The surface this antibody Fv covers on a Leptospira OmpA-like domain-containing protein runs from a strip of β-strands across neighboring loops and helices, mixing hydrophobic side chains with charged ones. Every effect described here comes from computed structures and interfaces, with no experiment to confirm it.

Target sequence: MVESVVYFQAGESKLEHQQILKLKEWMSPFLNQNLDSVLLVGSADRSGNLAKNRKLVKERIQNIRQVLLSLGIDSQVLQSESLEPIFGRTAEERKLFRSVGIKLSISE

Starting Fv: VH: QVQLVQSGAEVKKPGASVKVSCKASGYRFGVYPLNWVRQAPGQGLEWMGLINPFFGYINYAQKLQGRVTMTTDTSTSTAYMELRSLRSDDTAVYYCARSGDGSSFAYWGQGTLVTVSS VL: DIQMTQSPSSLSASVGDRVTITCKASQNINSYLGWYQQKPGKAPKRLIYSADTLQSGVPSRFSGSGSGTEFTLTISNLQPEDFATYYCQQSDDYPFTFGQGTKLEIK

Folding the sequences together gives this model.
């Protein structure tokens, strides 16, 4: 299982240019392999309005998805899960939860 | 169809340990938090803790801290709860329950009776 | 810990009645409140989540309301299968605590 995580600031769903470049660089060695699936798991902390946080989760997933599509990944292997916004007691936990996890399944 | 299937009833002596299993199906195990809840005979529900295998995050109820261990095995889609140094007041039905929308528990296992008697 | 207090502890009612169960939180839990029904020998079943959202497959005679610290579960047109114990539960902060339960019995 090959994994990476993209982190976001509170209230933000857009990717900065440097994050896009790092994601493309990380993904590059897998583009010529037999990708069975690419799973995106989106999350947010519970800061602020619940409906807004649920929307952030979906937007974060969509923004990562668009980068992967731009690399030529087949939309049929892209899958996603949206987590309910997660309570974090500490700043470290809240940062952890403001993320999209990326999990690759590769066949031999 | 999300299913949580727990291991069978157990009878234990005080001071022993018990490990209850919860096998999940019908969803991507390892993405959603799994909670453990117990209910003593004729009593209400008591949250014991959760494990979030996606973040590697665990939160135990403080009352049980030091006596409980929650683990997962993603390869078998199974969660485990181990309770050590059992006492008679640990006699209860133990449930696993998966979080859903609102972080309340949308799916429950069938329960595992653990009886602690001398 | 957030303390959840249900009232009444028990309640007798007849088929067709309208009943209300209340739940108070010791601090603001926004709308992170669930309601569960439990019958003897069975696992709890979620009826309501996020304070007022009906779980798929639960009859519309069940409804939830409230936010902050006070919440209600209302059962209209009570049916024989509704005689059970009801629990509220907050999912705002750890530990996720339950109310003590309300036993609804046939009159």

Numbering is sequential along each chain. H: and L: mark the antibody's heavy and light chains, and unprefixed residues belong to the target. Each mutant is compared with the parent sequence, the best design up to that point.

H:F54W is predicted to bind better. The CDR-H2 phenylalanine rests on V41 and K103, and tryptophan keeps both while reaching G101. Glycine leaves open space on a strand, which the larger ring plausibly covers. Although H:Y57 loses its contact with E93, this mutant becomes the parent sequence.

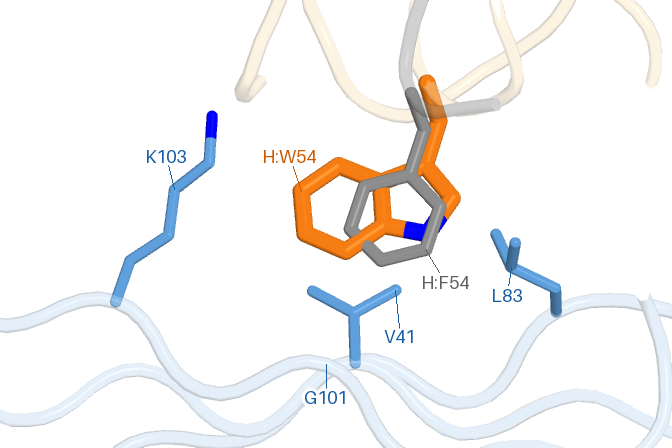
H:F54W beside V41, G101 and K103, with the old side chain gray, the new one orange and target residues blue. Throughout, dashed lines are the polar contacts of just the one model drawn; the text follows the consensus of the predictions, so the two can differ.

H:Y57F + L:F96Y gives a predicted gain and is carried forward. Neither original residue has a stable contact. Now H:F57 in CDR-H2 lies against F97, a natural pairing of nonpolar rings, while L:Y96 in CDR-L3 grazes R46. Either mutation could be responsible.

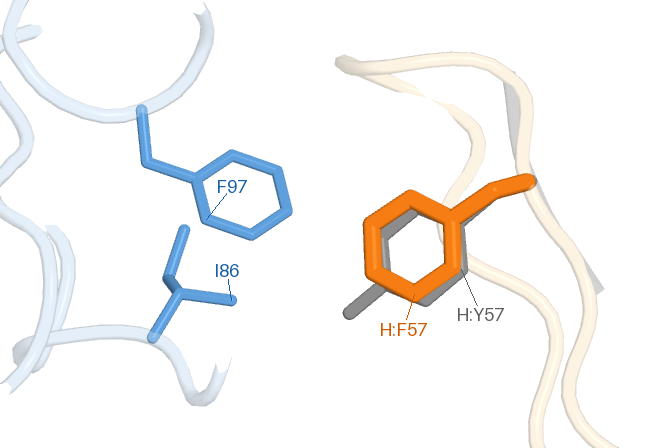
H:Y57F with I86 and F97.

With L:D92G, predicted binding is unchanged, so the parent sequence stays. This CDR-L3 position hydrogen-bonds to R46 through the backbone, and glycine does the same, suggesting that the aspartate side chain adds little.

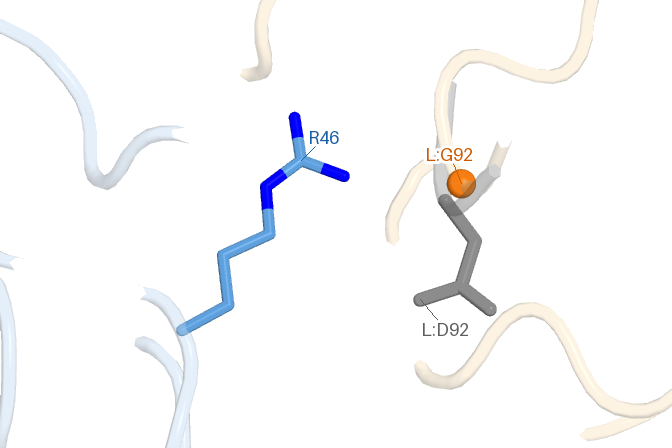
L:D92G next to R46.

H:F55Y + L:Y49F + L:S50T is expected to reduce affinity and is dropped. H:F55 in CDR-H2 nestles among S43, I86, L96 and F97. Tyrosine hydrogen-bonds to S43 but loses L96. In CDR-L2, L:S50T trades a hydrogen bond to R54 for contact with L50, while framework position L:49 has no lasting contact either way. Both exchanges could carry a cost.

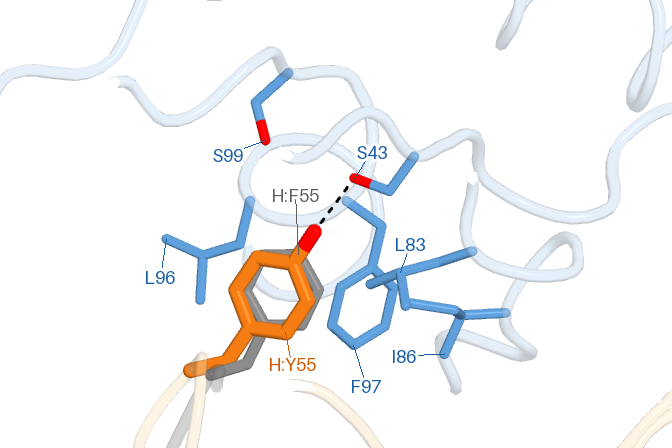
H:F55Y among S43, I86, L96 and F97.

H:Y32E + H:G102S brings a large predicted loss and is discarded. In the parent sequence, H:Y32 of CDR-H1 hydrogen-bonds to E81 and lies against it and L83, while H:G102 of CDR-H3 makes a backbone hydrogen bond to E84. The mutant cannot be placed reliably on the target, so its contacts are unknown. Putting a negative charge beside E81 is one plausible cause.

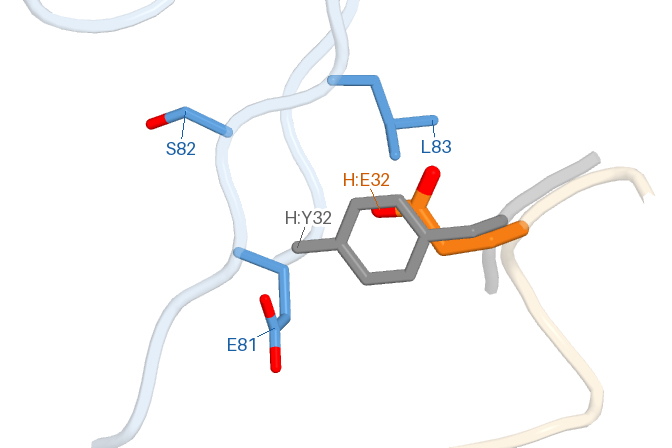
H:Y32E near E81 and L83, with the mutant overlaid on the parent's pose.

H:F55W is predicted to bind far worse and is not kept. Tryptophan retains phenylalanine's neighbors and adds L83, so the contacts alone do not explain the drop. Together with the tyrosine mutant, it suggests a snug site that poorly accommodates anything larger than phenylalanine.

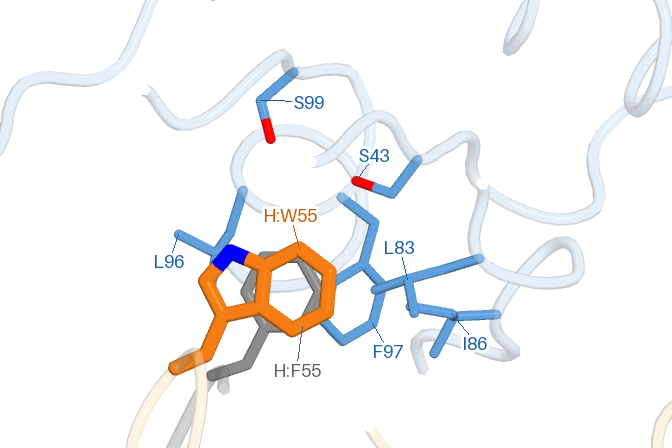
H:F55W among S43, L83, I86, L96 and F97.

For H:P33E + L:Y32F + L:D92G, predicted binding is improved, making this the new parent sequence. H:33 in CDR-H1 has no consistent contact before or after, and L:F32 in CDR-L1 sits on R46 and L50 as tyrosine did. L:G92 loses the backbone hydrogen bond and only brushes R46 and F87. Nearby, H:F55 gains L83 and L:Y94 gains a hydrogen bond to the F87 backbone. The benefit may be indirect and cannot be assigned to one mutation.

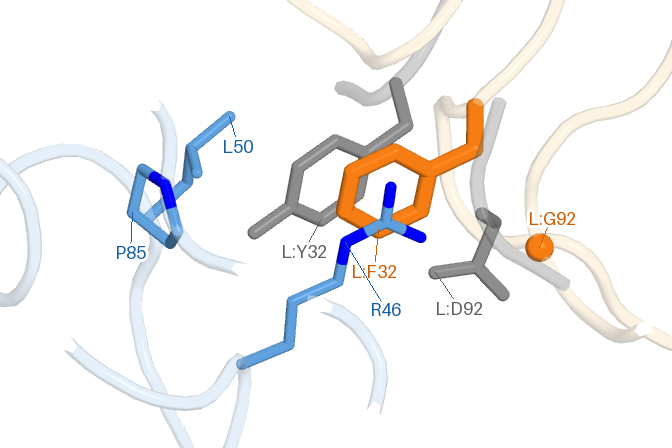
L:Y32F and L:D92G with R46, L50 and P85.

H:R28W + H:Y32K is predicted to diminish binding sharply and is set aside. H:R28 in CDR-H1 forms a salt bridge with E81, hydrogen-bonds to Q79 and touches L39. Tryptophan keeps only L39. H:K32 supplies its own salt bridge to E81 and stays on L83, but H:V31 loses E81 and L83, and L:Y94 loses its bond to F87. A replacement charge pair apparently cannot make up for the original network.

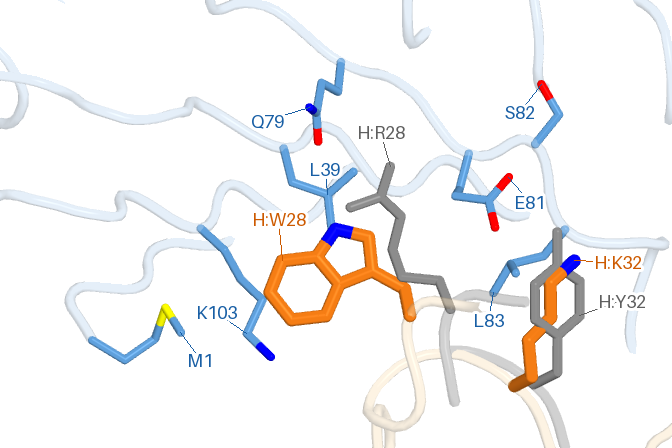
H:R28W and H:Y32K around L39, Q79, E81 and L83.

A large predicted loss follows from H:F55Y + H:D101G, which is also left behind. Tyrosine again hydrogen-bonds to S43, this time giving up L83. In CDR-H3, glycine removes a negative charge close to E84 and makes only glancing contact with E84 and R54. Any electrostatic relief seems outweighed, perhaps by the crowded hydroxyl or a more flexible loop.

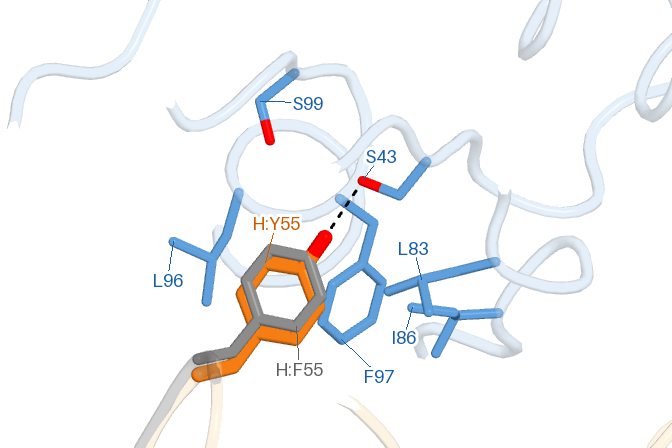
H:F55Y with S43, L83, I86, L96 and F97.

H:F57H + L:F32E + L:G92W is predicted to bind worse, leaving the parent sequence in place. Histidine keeps F97 but exchanges E93 for I86. L:E32 leaves R46 and forms a salt bridge with R54, while L:W92 shifts from R46 and F87 to L50. CDR-H3 also loses its hydrogen bonds from H:G102 to E84 and H:S103 to R46, which may cost more than the new contacts return.

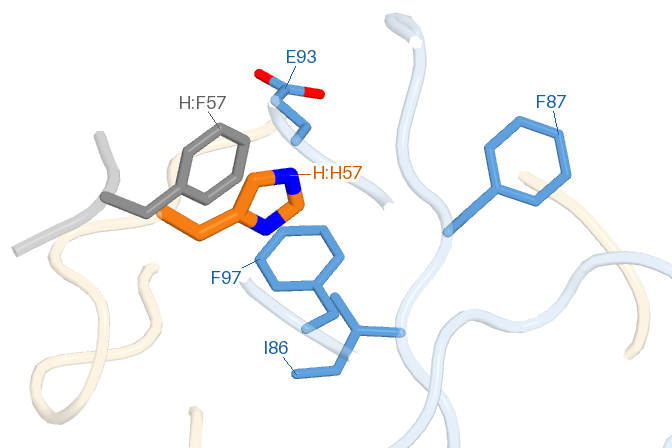
H:F57H with I86, F87, E93 and F97.

L:S91T makes no appreciable difference to predicted binding and is not adopted. Serine and threonine at this CDR-L3 position both hold R46 by a backbone hydrogen bond, which an extra methyl group leaves intact.

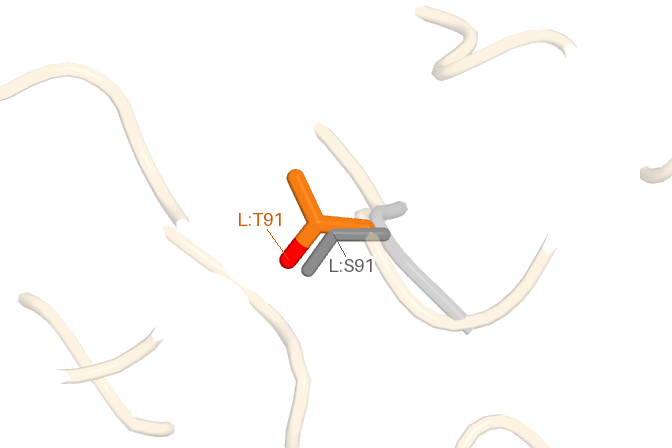
L:S91T, with no target residue near enough to be drawn.

H:V31M + H:S103W + L:S91E is expected to reduce affinity greatly and is rejected. Methionine keeps valine's contacts with V41, E81 and L83. L:E91 adds packing and a salt bridge to its backbone bond with R46, and H:W54 picks up L83. However, H:W103 replaces serine's hydrogen bond to R46 with faint contacts to R46, L50 and E84. Its bulk is a possible culprit, though it is not tested alone.

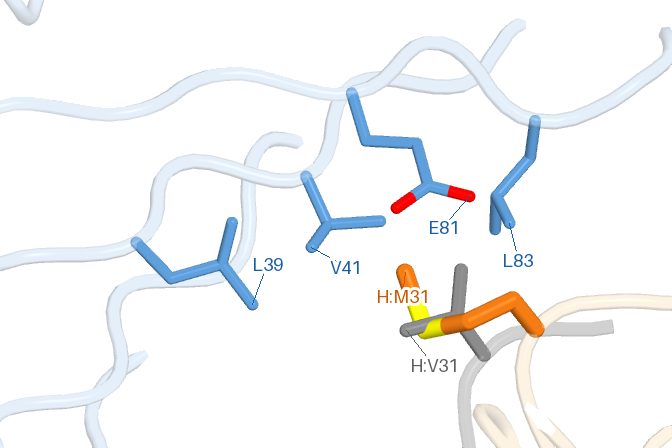
H:V31M beside L39, V41, E81 and L83.

With H:D101G + L:Y96N, predicted binding is reduced, and the parent sequence stands. Glycine again removes the like charge near E84, which it now just skims. Asparagine loses tyrosine's light touch on R46, and L:Y94 loses its bond to the F87 backbone. The smaller residues may leave these loops less well supported.

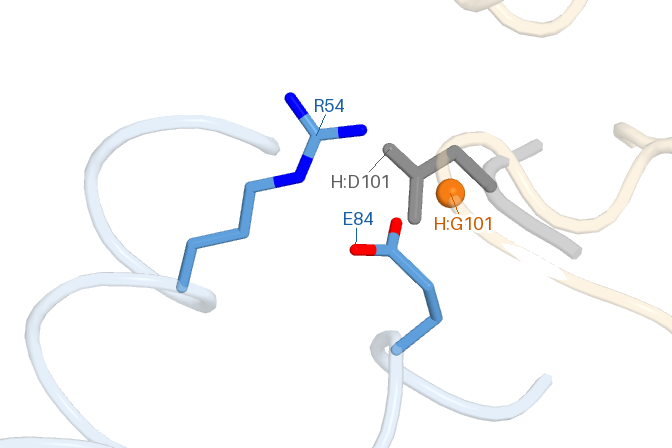
H:D101G near R54 and E84.

L:G92I yields a predicted loss and goes no further. Isoleucine restores the backbone hydrogen bond to R46, and L:Y94 gains packing against R89. But L:Y94 also loses both its packing and its hydrogen bond with F87, suggesting that a bulky, branched residue disturbs the fit of CDR-L3.

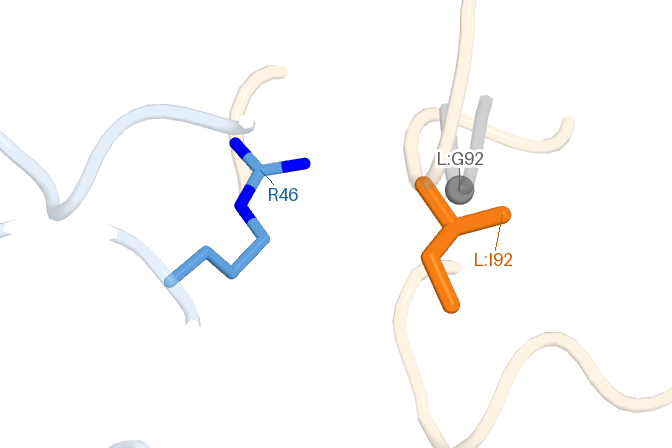
L:G92I next to R46.

H:N52I + L:S91Q is predicted to boost binding and becomes the parent sequence. In CDR-H2, asparagine's marginal contact with I86 turns into hydrophobic packing by isoleucine. L:Q91 preserves the backbone bond to R46, and L:Y94 gains packing on R89, while H:V31 loses E81 and H:F55 loses S43. The better match to I86 is a reasonable explanation, but the two mutations are not separated.

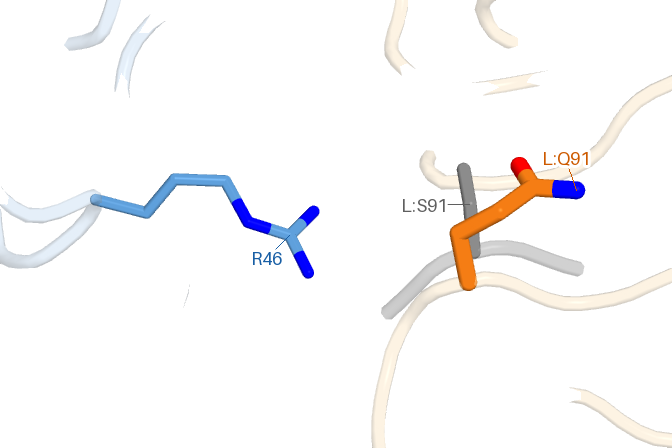
L:S91Q beside R46.

H:W54F + H:F57L is predicted to bind worse and is not retained. Phenylalanine keeps V41, G101 and K103 but falls short of L39, while leucine still touches E93 and F97. Elsewhere, H:I52 loses I86, and the hydrogen bonds from H:G102 to E84 and L:Y94 to F87 disappear. The result agrees with the earlier predicted advantage of tryptophan at H:54, though leucine may contribute.

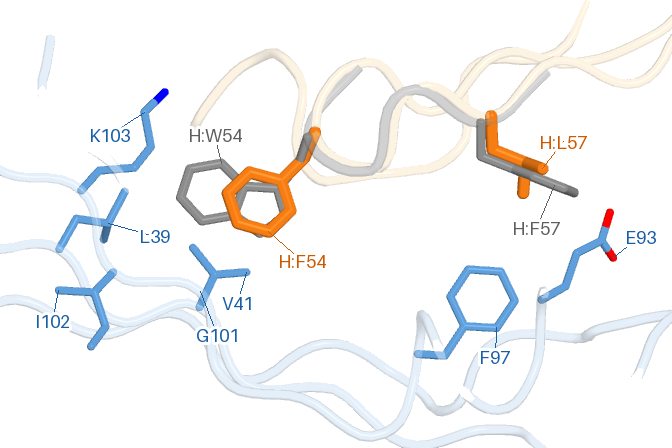
H:W54F and H:F57L with L39, V41, E93, F97, G101 and K103.

The best design overall carries H:P33E + H:N52I + H:F54W + H:Y57F + L:Y32F + L:S91Q + L:D92G + L:F96Y. It is predicted to bind far better than the starting Fv, with a confidently modelled interface.

Final Fv: VH: QVQLVQSGAEVKKPGASVKVSCKASGYRFGVYELNWVRQAPGQGLEWMGLIIPWFGFINYAQKLQGRVTMTTDTSTSTAYMELRSLRSDDTAVYYCARSGDGSSFAYWGQGTLVTVSS VL: DIQMTQSPSSLSASVGDRVTITCKASQNINSFLGWYQQKPGKAPKRLIYSADTLQSGVPSRFSGSGSGTEFTLTISNLQPEDFATYYCQQQGDYPYTFGQGTKLEIK

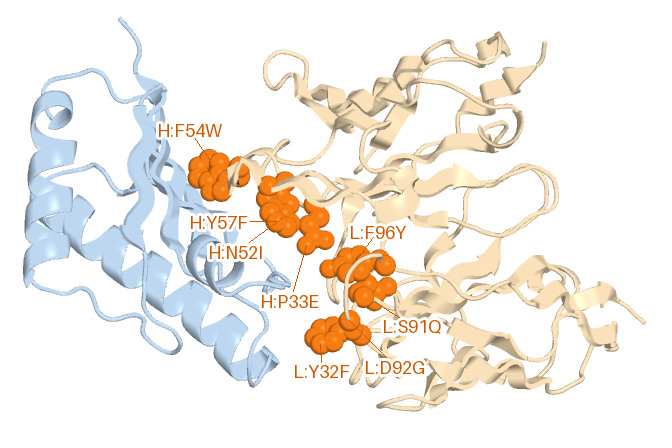
The final complex, with the target pale blue, the binder pale orange and mutated side chains as orange spheres.

Against this target, the predictions favor a hydrophobic CDR-H2 with carefully matched sizes: tryptophan at H:54 over L39, V41, G101 and K103, and phenylalanine at H:55 among L83, I86, L96 and F97. Isoleucine at H:52 and phenylalanine at H:57 extend that patch, though their support comes from combined mutants.

Around it, the favored designs keep H:R28 and H:Y32 on E81, the H:G102 backbone on E84, and L:D93 and L:Y94 on F87 and R89. R46 is held by the ring at L:32 and the backbone at L:91, where serine, threonine and glutamine all appear acceptable. The predictions argue against enlarging H:F55, placing bulk at L:92, or giving up established polar contacts for a new salt bridge.